Mutational refinement of a nanobody against ZapA

The target was cell division protein ZapA from Pseudobdellovibrionaceae: MSGLNDKKAYEFQIAGLPYRLKSSHDEQTVNELVQFVDQKMKQAMATTKSGSFQSAAVLAALNIAEELLLLRKRTHRELDILEERAMKLAQDLENSKVSKQGMAFEQSGRSERSPERSGS

The starting nanobody, numbered sequentially along its chain, was: EVQLVESGGGLVQAGGSLRLFCAASGFTFRNAFVAWLRQAPGKRREWVAYISDGGNTLYADSVRDRFTISRDNAKNTVSLQMNSLKPEDTAIYFCAAKEDTDDELTNIRLDAAHWGQGTQVTVSS

Backbone model:
């Protein structure tokens, strides 16, 4: 939430309870936030013994934080993999340049002494 | 000084209708949201309907399409039209209000600043 002069009031329900939120986000963003939190609250309320709204809210917050942490871990792992592939590609391209320069010298000075046979 | 007074409760047969009124005094009504809540014997108080200072409305699932909340800022009143009443609608109905504030989030059920004493609605089968 940011910007005091940009805030609008929104009314909605979370877990069947009515709320009023003042936010600088547009209606679409607020609706997405509300829908996501509503789902987490309903899930948490289904699992709490007491049916306490406060306990369900803490559980919902913990579940959201867990999803965020897992997403951060997955994103870091994927970025590491992409970085490794980029480094390998750059190395392969550089090795190909060196190999082509060496082959060009051998081809230009070739005689009956053929270059050694090598794999591809 | 600040008062909310509910009226219009009574005994009605299932399928019937009632209209509740909430009369407000002692605060700036036009800038307040108003909610109706109800409490049945042995149950927790639950919200029923809400109307913002701007006239936006919300309804609990259990009463949607049967109840209609409206406000009259000139008379400082809110009404709740209750149609197609069921025995499970039997409860004490409370009017609650809160003037708009700078708070980022308001829980309409828990954060109401002013409450009425309630009016009994009994729906017989």
């Amino acid at each position: 939430m940011s910007g005091l002069n940009d805030k609008k009031a929104y009314e909605f329900q979370i877990a069947g309870l009515p709320y009023r939120l003042k936010s600088s986000h547009d209606e679409q963003t607020v609706n997405e936030l509300v829908q996501f939190v509503d789902q987490k609250m309903k899930q948490a309320m289904a699992t709490t013994k007491s049916g306490s709204f406060q306990s369900a809210a803490v559980l919902a917050a913990l579940n959201i934080a867990e999803e965020l942490l897992l997403l951060r871990k997955r994103t870091h792992r994927e970025l590491d993999i992409l970085e490794e592939r980029a480094m390998k590609l750059a190395q392969d391209l550089e090795n190909s340049k060196v190999s082509k320069q060496g082959m060009a010298f051998e081809q230009s000075g070739r005689s009956e002494r053929s270059p050694e046979r090598s794999g591809s | 000084e600040v008062q909310l007074v509910e009226s219009g409760g009574g005994l009605v047969q299932a399928g019937g209708s009632l209209r509740l009124f909430c009369a407000a005094s002692g605060f700036t009504f036009r800038n307040a949201f108003v909610a109706w809540l109800r409490q049945a014997p042995g149950k927790r108080r639950e919200w029923v309907a809400y109307i913002s200072d701007g006239g936006n409305t919300l309804y609990a699932d259990s009463v949607r399409d049967r109840f209609t909340i409206s406000r009259d800022n000139a008379k400082n009143t809110v009404s709740l039209q209750m149609n197609s009443l069921k025995p499970e609608d039997t409860a004490i109905y409370f009017c609650a209000a809160k003037e708009d504030t700078d708070d980022e989030l308001t829980n309409i059920r828990l954060d109401a600043a002013h409450w009425g004493q309630g009016t009994q609605v009994t729906v017989s089968s």

All structures and effects on binding were computed rather than measured, and are at best plausible estimates.

The first candidate carried p.Glu104Tyr in CDR3, where the glutamate had formed a backbone-to-backbone hydrogen bond with ZapA Lys22. It ranked about level with the starting design, which remained the incumbent. Tyrosine kept the bond and lay against target Leu21 and Lys22, while nanobody Leu58 lost contact with target Pro18.

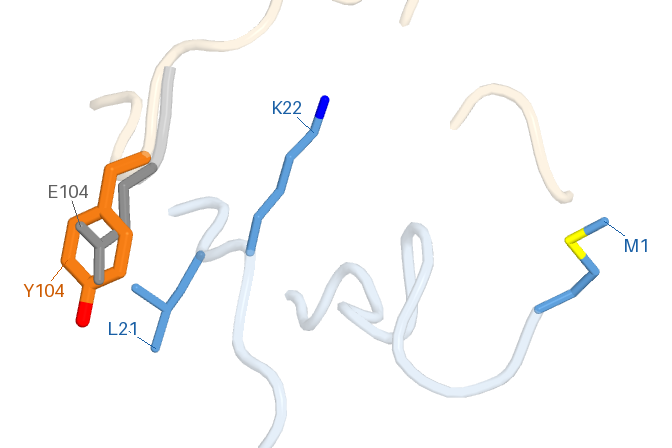
The p.Glu104Tyr site, with the old side chain gray, the new one orange, and ZapA Met1, Leu21 and Lys22 blue. Here and below, any dashes link polar atoms that lie close in one sampled model; the description keeps to bonds found in a majority of the models.

The next candidate combined p.Ser52Thr, p.Asp100Leu and p.Asn107Asp. In CDR2, Ser52 had grazed ZapA Glu11 and Arg20; in CDR3, Asp100 had formed salt bridges with target Arg20 and Lys22, and Asn107 had hydrogen-bonded to and rested on target Tyr19. Predicted binding was far weaker, and no reliable complex emerged. Lost charge pairing was a plausible cause, though no mutation was isolated.

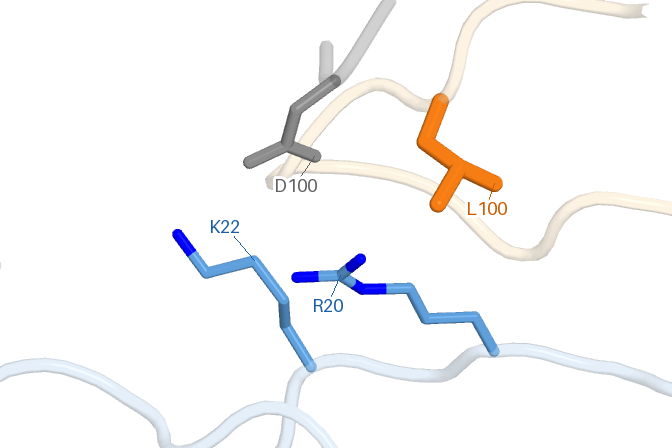
The p.Asp100Leu site with ZapA Arg20 and Lys22.

Mutation p.Glu104Asp shortened the residue whose backbone paired with ZapA Lys22. The ranking hardly moved, and the incumbent stayed. The backbone bond persisted, aspartate gained a salt bridge to target Lys7, and nanobody Phe33 met target Arg20. Position 104 probably contributed mainly through its backbone, which would explain its tolerance of both replacements.

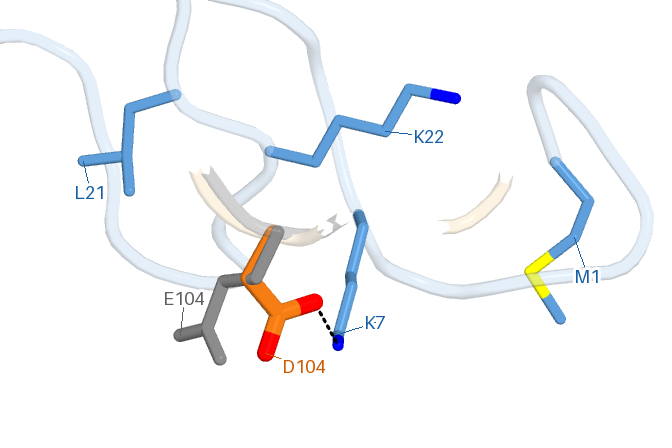
The p.Glu104Asp site with ZapA Lys7, Leu21 and Lys22.

In CDR3, p.Ala112Leu enlarged a residue with no consistent target contact. This candidate ranked better and became the incumbent. Leucine made no consistent contact either. Nanobody Phe33 settled against ZapA Arg20, but it had done so in the preceding candidate without benefit, so the contacts left the gain unexplained.

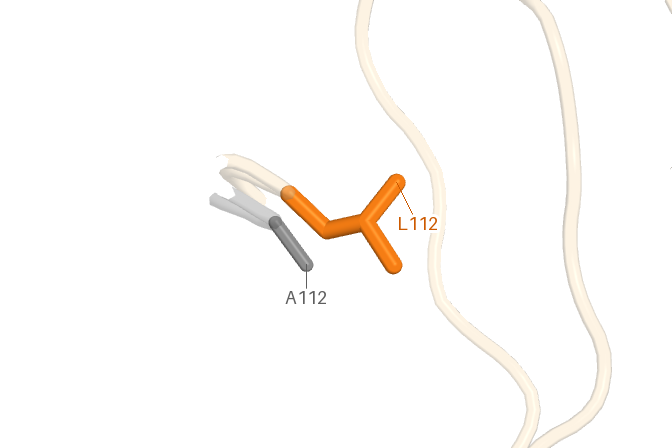
The p.Ala112Leu site, with no ZapA residue near enough to draw.

Mutation p.Thr106Tyr altered a CDR3 residue paired backbone to backbone with ZapA Arg20. It was expected to reduce affinity and was not retained. Tyrosine preserved the pairing and added packing and a hydrogen bond with that arginine, while nanobody Glu104 gained a salt bridge to target Lys7. These additional contacts did not account for the decline.

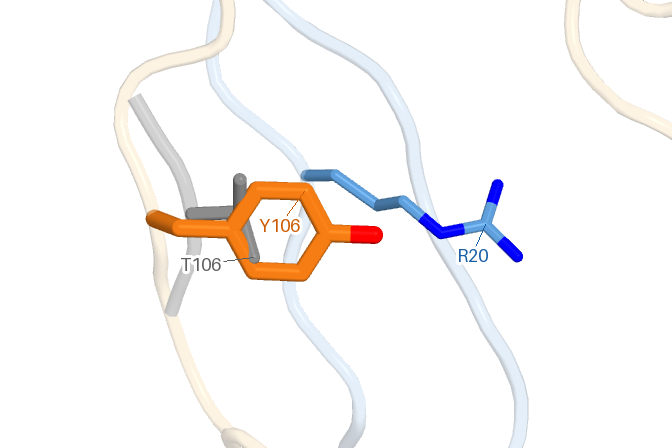
The p.Thr106Tyr site with ZapA Arg20.

Two CDR2 tyrosines were replaced in p.Tyr50Asn and p.Tyr59Asp. Tyr50 had rested on ZapA Glu11 and hydrogen-bonded to both it and Arg20, while the Tyr59 backbone had bonded to target Gln13. The pair ranked far worse than the incumbent and could not be placed with confidence. Asparagine may have been too short to stand in for Tyr50, although the new charge at position 59 could also have mattered.

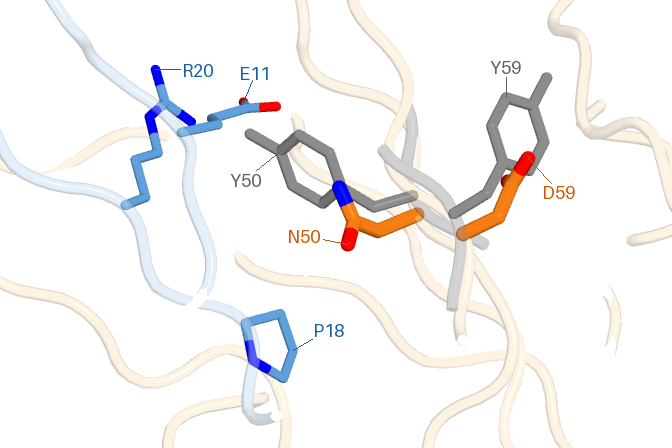
The p.Tyr50Asn and p.Tyr59Asp sites with ZapA Glu11, Pro18 and Arg20.

Another candidate joined p.Tyr50Trp to p.Leu58Thr and p.Thr101Ser. Besides the Tyr50 contacts, these involved the packing of Leu58 against ZapA Glu11, Phe12 and Pro18, and a backbone hydrogen bond from Thr101 to target Lys22. Predicted binding weakened sharply, leaving the geometry uncertain. The smaller, polar threonine may have covered that patch poorly, but its effect could not be separated from the others.

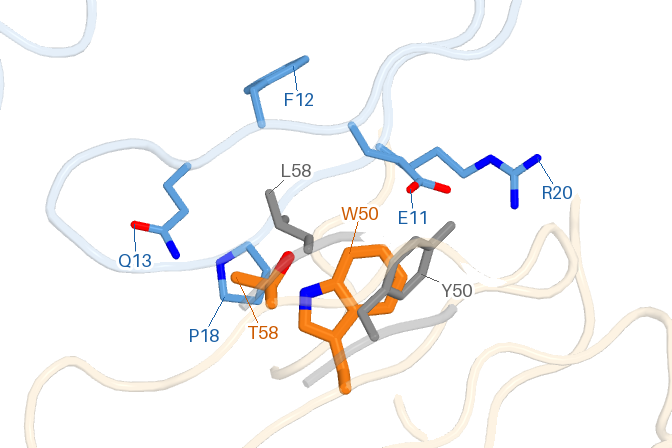
The p.Leu58Thr and p.Tyr50Trp sites with ZapA Glu11, Phe12, Pro18 and Arg20.

Mutations p.Asn56Gln and p.Asp102Tyr changed residues that had only brushed ZapA Glu11 and Lys22, respectively. Together they were expected to reduce affinity greatly. No dependable structure was available to explain this, though removing an acid near the target's basic residues might have contributed.

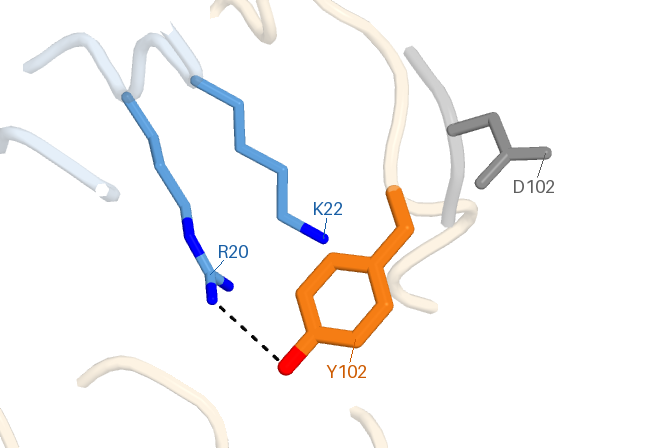
The p.Asp102Tyr site with ZapA Arg20 and Lys22.

Next came p.Tyr50Phe, p.Leu105Asp and p.Ile108Ala. Tyr50 had hydrogen-bonded to ZapA Glu11 and Arg20, and Leu105 had lain against target Tyr19 and Leu21. Ile108 had covered target Pro18, Tyr19 and Arg20, with a backbone bond to the proline. The candidate ranked far worse and yielded no credible arrangement. Loss of the hydroxyl, loss of hydrophobic packing, or both could have been responsible.

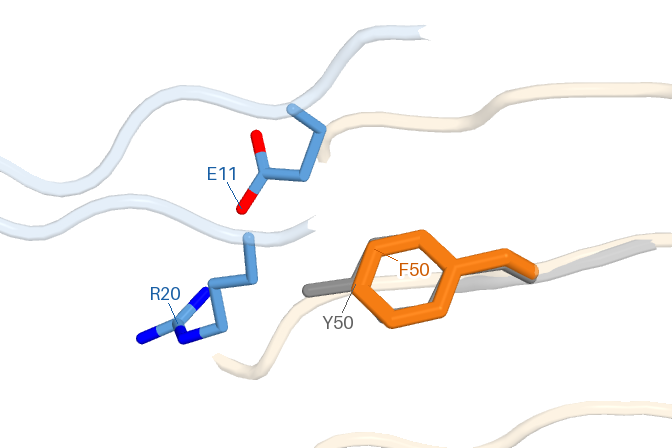
The p.Tyr50Phe site, overlaid on the earlier design's pose, with ZapA Glu11 and Arg20.

The pair p.Tyr50Lys and p.Ser52Arg placed positive charges where tyrosine had bonded to ZapA Glu11 and Arg20 and serine had skimmed them. Predicted binding was much weaker, with no trustworthy placement. Repulsion from the target arginine, crowding and loss of the ring were all possible causes.

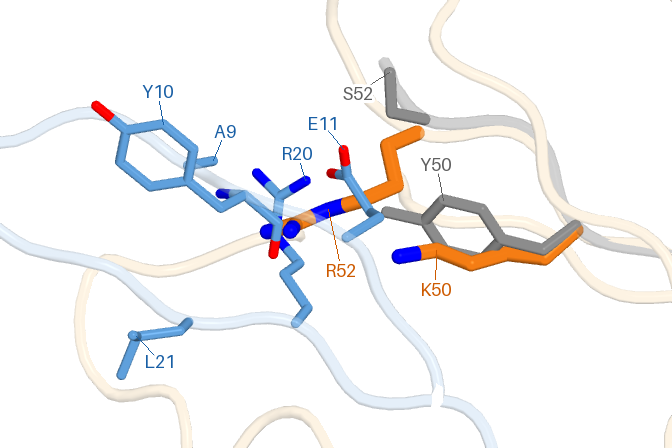
The p.Tyr50Lys and p.Ser52Arg sites, overlaid on the earlier design's pose, with ZapA Glu11 and Arg20.

Mutation p.Tyr50Trp was then made alone, again replacing the partner of ZapA Glu11 and Arg20. It ranked far worse, and the complex could not be modelled reliably. An aromatic ring was therefore insufficient, suggesting that the site depended on the size of tyrosine, its hydroxyl, or both.

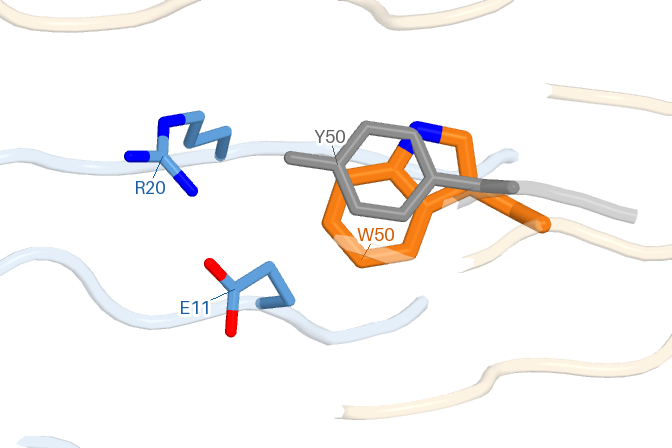
The p.Tyr50Trp site with ZapA Glu11 and Arg20.

The following candidate combined p.Ser52Leu, p.Asp100Ser and p.Asp102Ala. Asp100 had formed salt bridges with ZapA Arg20 and Lys22, whereas Ser52 had only grazed target Glu11 and Arg20, and Asp102 target Lys22. Affinity was expected to fall steeply, and no convincing complex was obtained. Removing two acids probably cost charge complementarity, though the bulkier leucine might also have interfered.

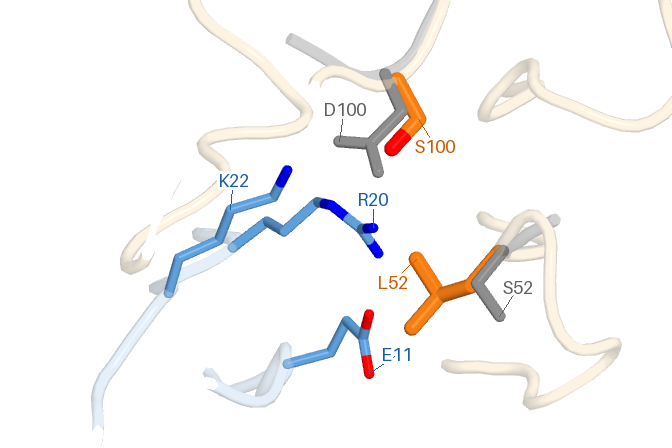
The p.Asp100Ser and p.Ser52Leu sites, overlaid on the earlier design's pose, with ZapA Glu11, Arg20 and Lys22.

A further candidate carried p.Phe33Tyr in CDR1 with p.Asn107Asp and p.Arg109Ser in CDR3. The old residues had leaned on ZapA Arg20, Tyr19 and Leu17, respectively, with Asn107 also hydrogen-bonding to its partner. Predicted binding was stronger, and all three mutations entered the incumbent. Tyr33 and Asp107 kept their packing, the hydrogen bond disappeared, and Ser109 contacted target Pro18 instead. A more negative loop may have suited the basic stretch of the target, but no single mutation could be credited.

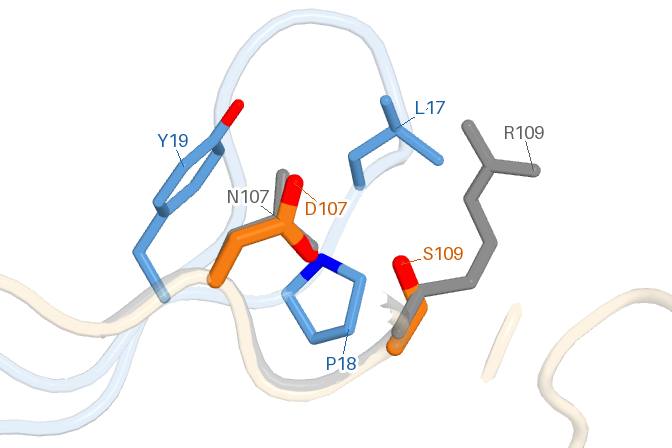
The p.Asn107Asp and p.Arg109Ser sites with ZapA Leu17, Pro18 and Tyr19.

Mutations p.Tyr50His, p.Asn56Tyr and p.Leu105Trp were introduced together. Tyr50 had hydrogen-bonded to ZapA Glu11 and Arg20, Asn56 had bonded to the same glutamate, and Leu105 had rested on target Tyr19 and Leu21. The candidate ranked far worse, and its position on the target was uncertain. Losing Tyr50 may have sufficed, although the two larger rings could also have crowded the interface.

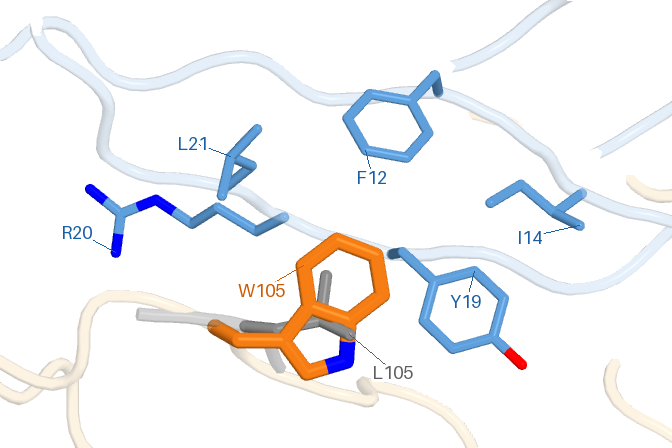
The p.Leu105Trp site with ZapA Phe12, Ile14, Tyr19 and Leu21.

Another pair comprised p.Asp53Leu in CDR2 and p.Leu110Gly in CDR3. Asp53 had formed a salt bridge with ZapA Arg20, while Leu110 had no persistent target contact. The pair was expected to enhance affinity and was carried into the incumbent. Leu53 only brushed the arginine, and Gly110 gained no lasting partner. The salt bridge thus appeared dispensable, but the contacts explained neither the gain nor which mutation supplied it.

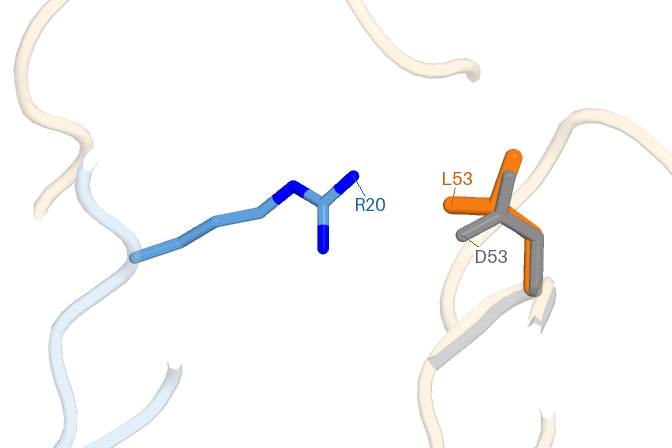
The p.Asp53Leu site with ZapA Arg20.

In CDR1, p.Tyr33Trp enlarged the ring that had lain against ZapA Arg20. Predicted binding was essentially unchanged, so the incumbent kept tyrosine. Tryptophan made only marginal contact with the arginine, suggesting that close packing there was not critical.

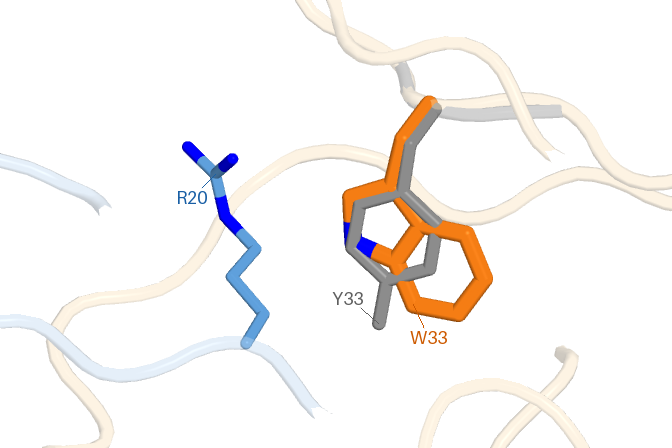
The p.Tyr33Trp site with ZapA Arg20.

Mutation p.Ile108Arg replaced the CDR3 residue that had covered ZapA Pro18, Tyr19 and Arg20 and paired with the proline's backbone. It ranked far worse than the incumbent and gave no reliable structure. A long, positive side chain probably fitted poorly on a largely nonpolar patch beside the target's own arginine.

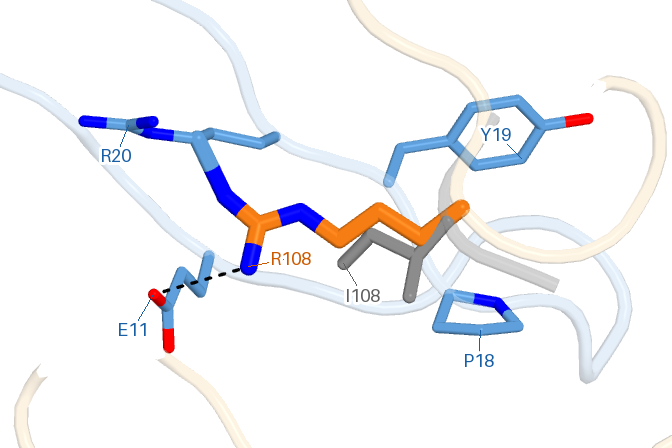
The p.Ile108Arg site with ZapA Glu11, Pro18, Tyr19 and Arg20.

The best design carried p.Phe33Tyr, p.Asp53Leu, p.Asn107Asp, p.Arg109Ser, p.Leu110Gly and p.Ala112Leu. It ranked far better than the starting nanobody, and its interface was predicted with moderate confidence. Its sequence was: EVQLVESGGGLVQAGGSLRLFCAASGFTFRNAYVAWLRQAPGKRREWVAYISLGGNTLYADSVRDRFTISRDNAKNTVSLQMNSLKPEDTAIYFCAAKEDTDDELTDISGDLAHWGQGTQVTVSS

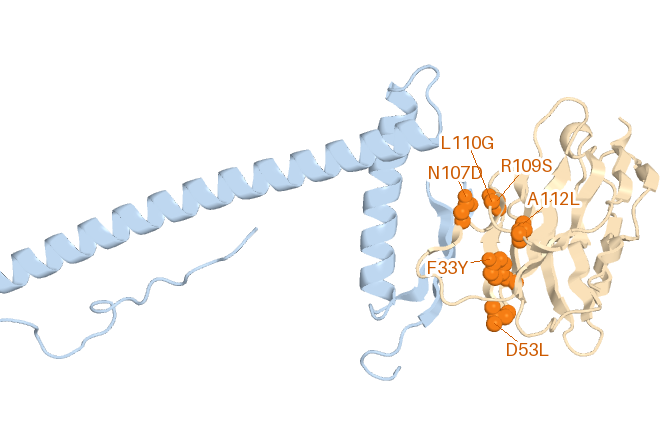
The whole final complex, with ZapA pale blue, the nanobody pale orange, and side chains differing from the start as orange spheres.

Overall, the predictions favored a nanobody whose CDR3 backbone, at positions 104, 106 and 108, paired with the ZapA strand from Pro18 to Lys22. Single mutations most clearly supported keeping Tyr50 against target Glu11 and the nonpolar Ile108 over target Pro18 and Tyr19. Combined mutations suggested, less firmly, an acid at nanobody position 100 facing target Arg20 and Lys22, and leucines at positions 58 and 105 for hydrophobic packing. Framework Trp47 lay against target Gln13 and Pro18 but was never varied. Nanobody position 104 tolerated different side chains, and position 33 different aromatic rings. The predictions disfavored replacing Tyr50, placing arginine at position 108, or enlarging Thr106 to tyrosine despite its added contacts. They favored keeping this core intact and varying the positions around it.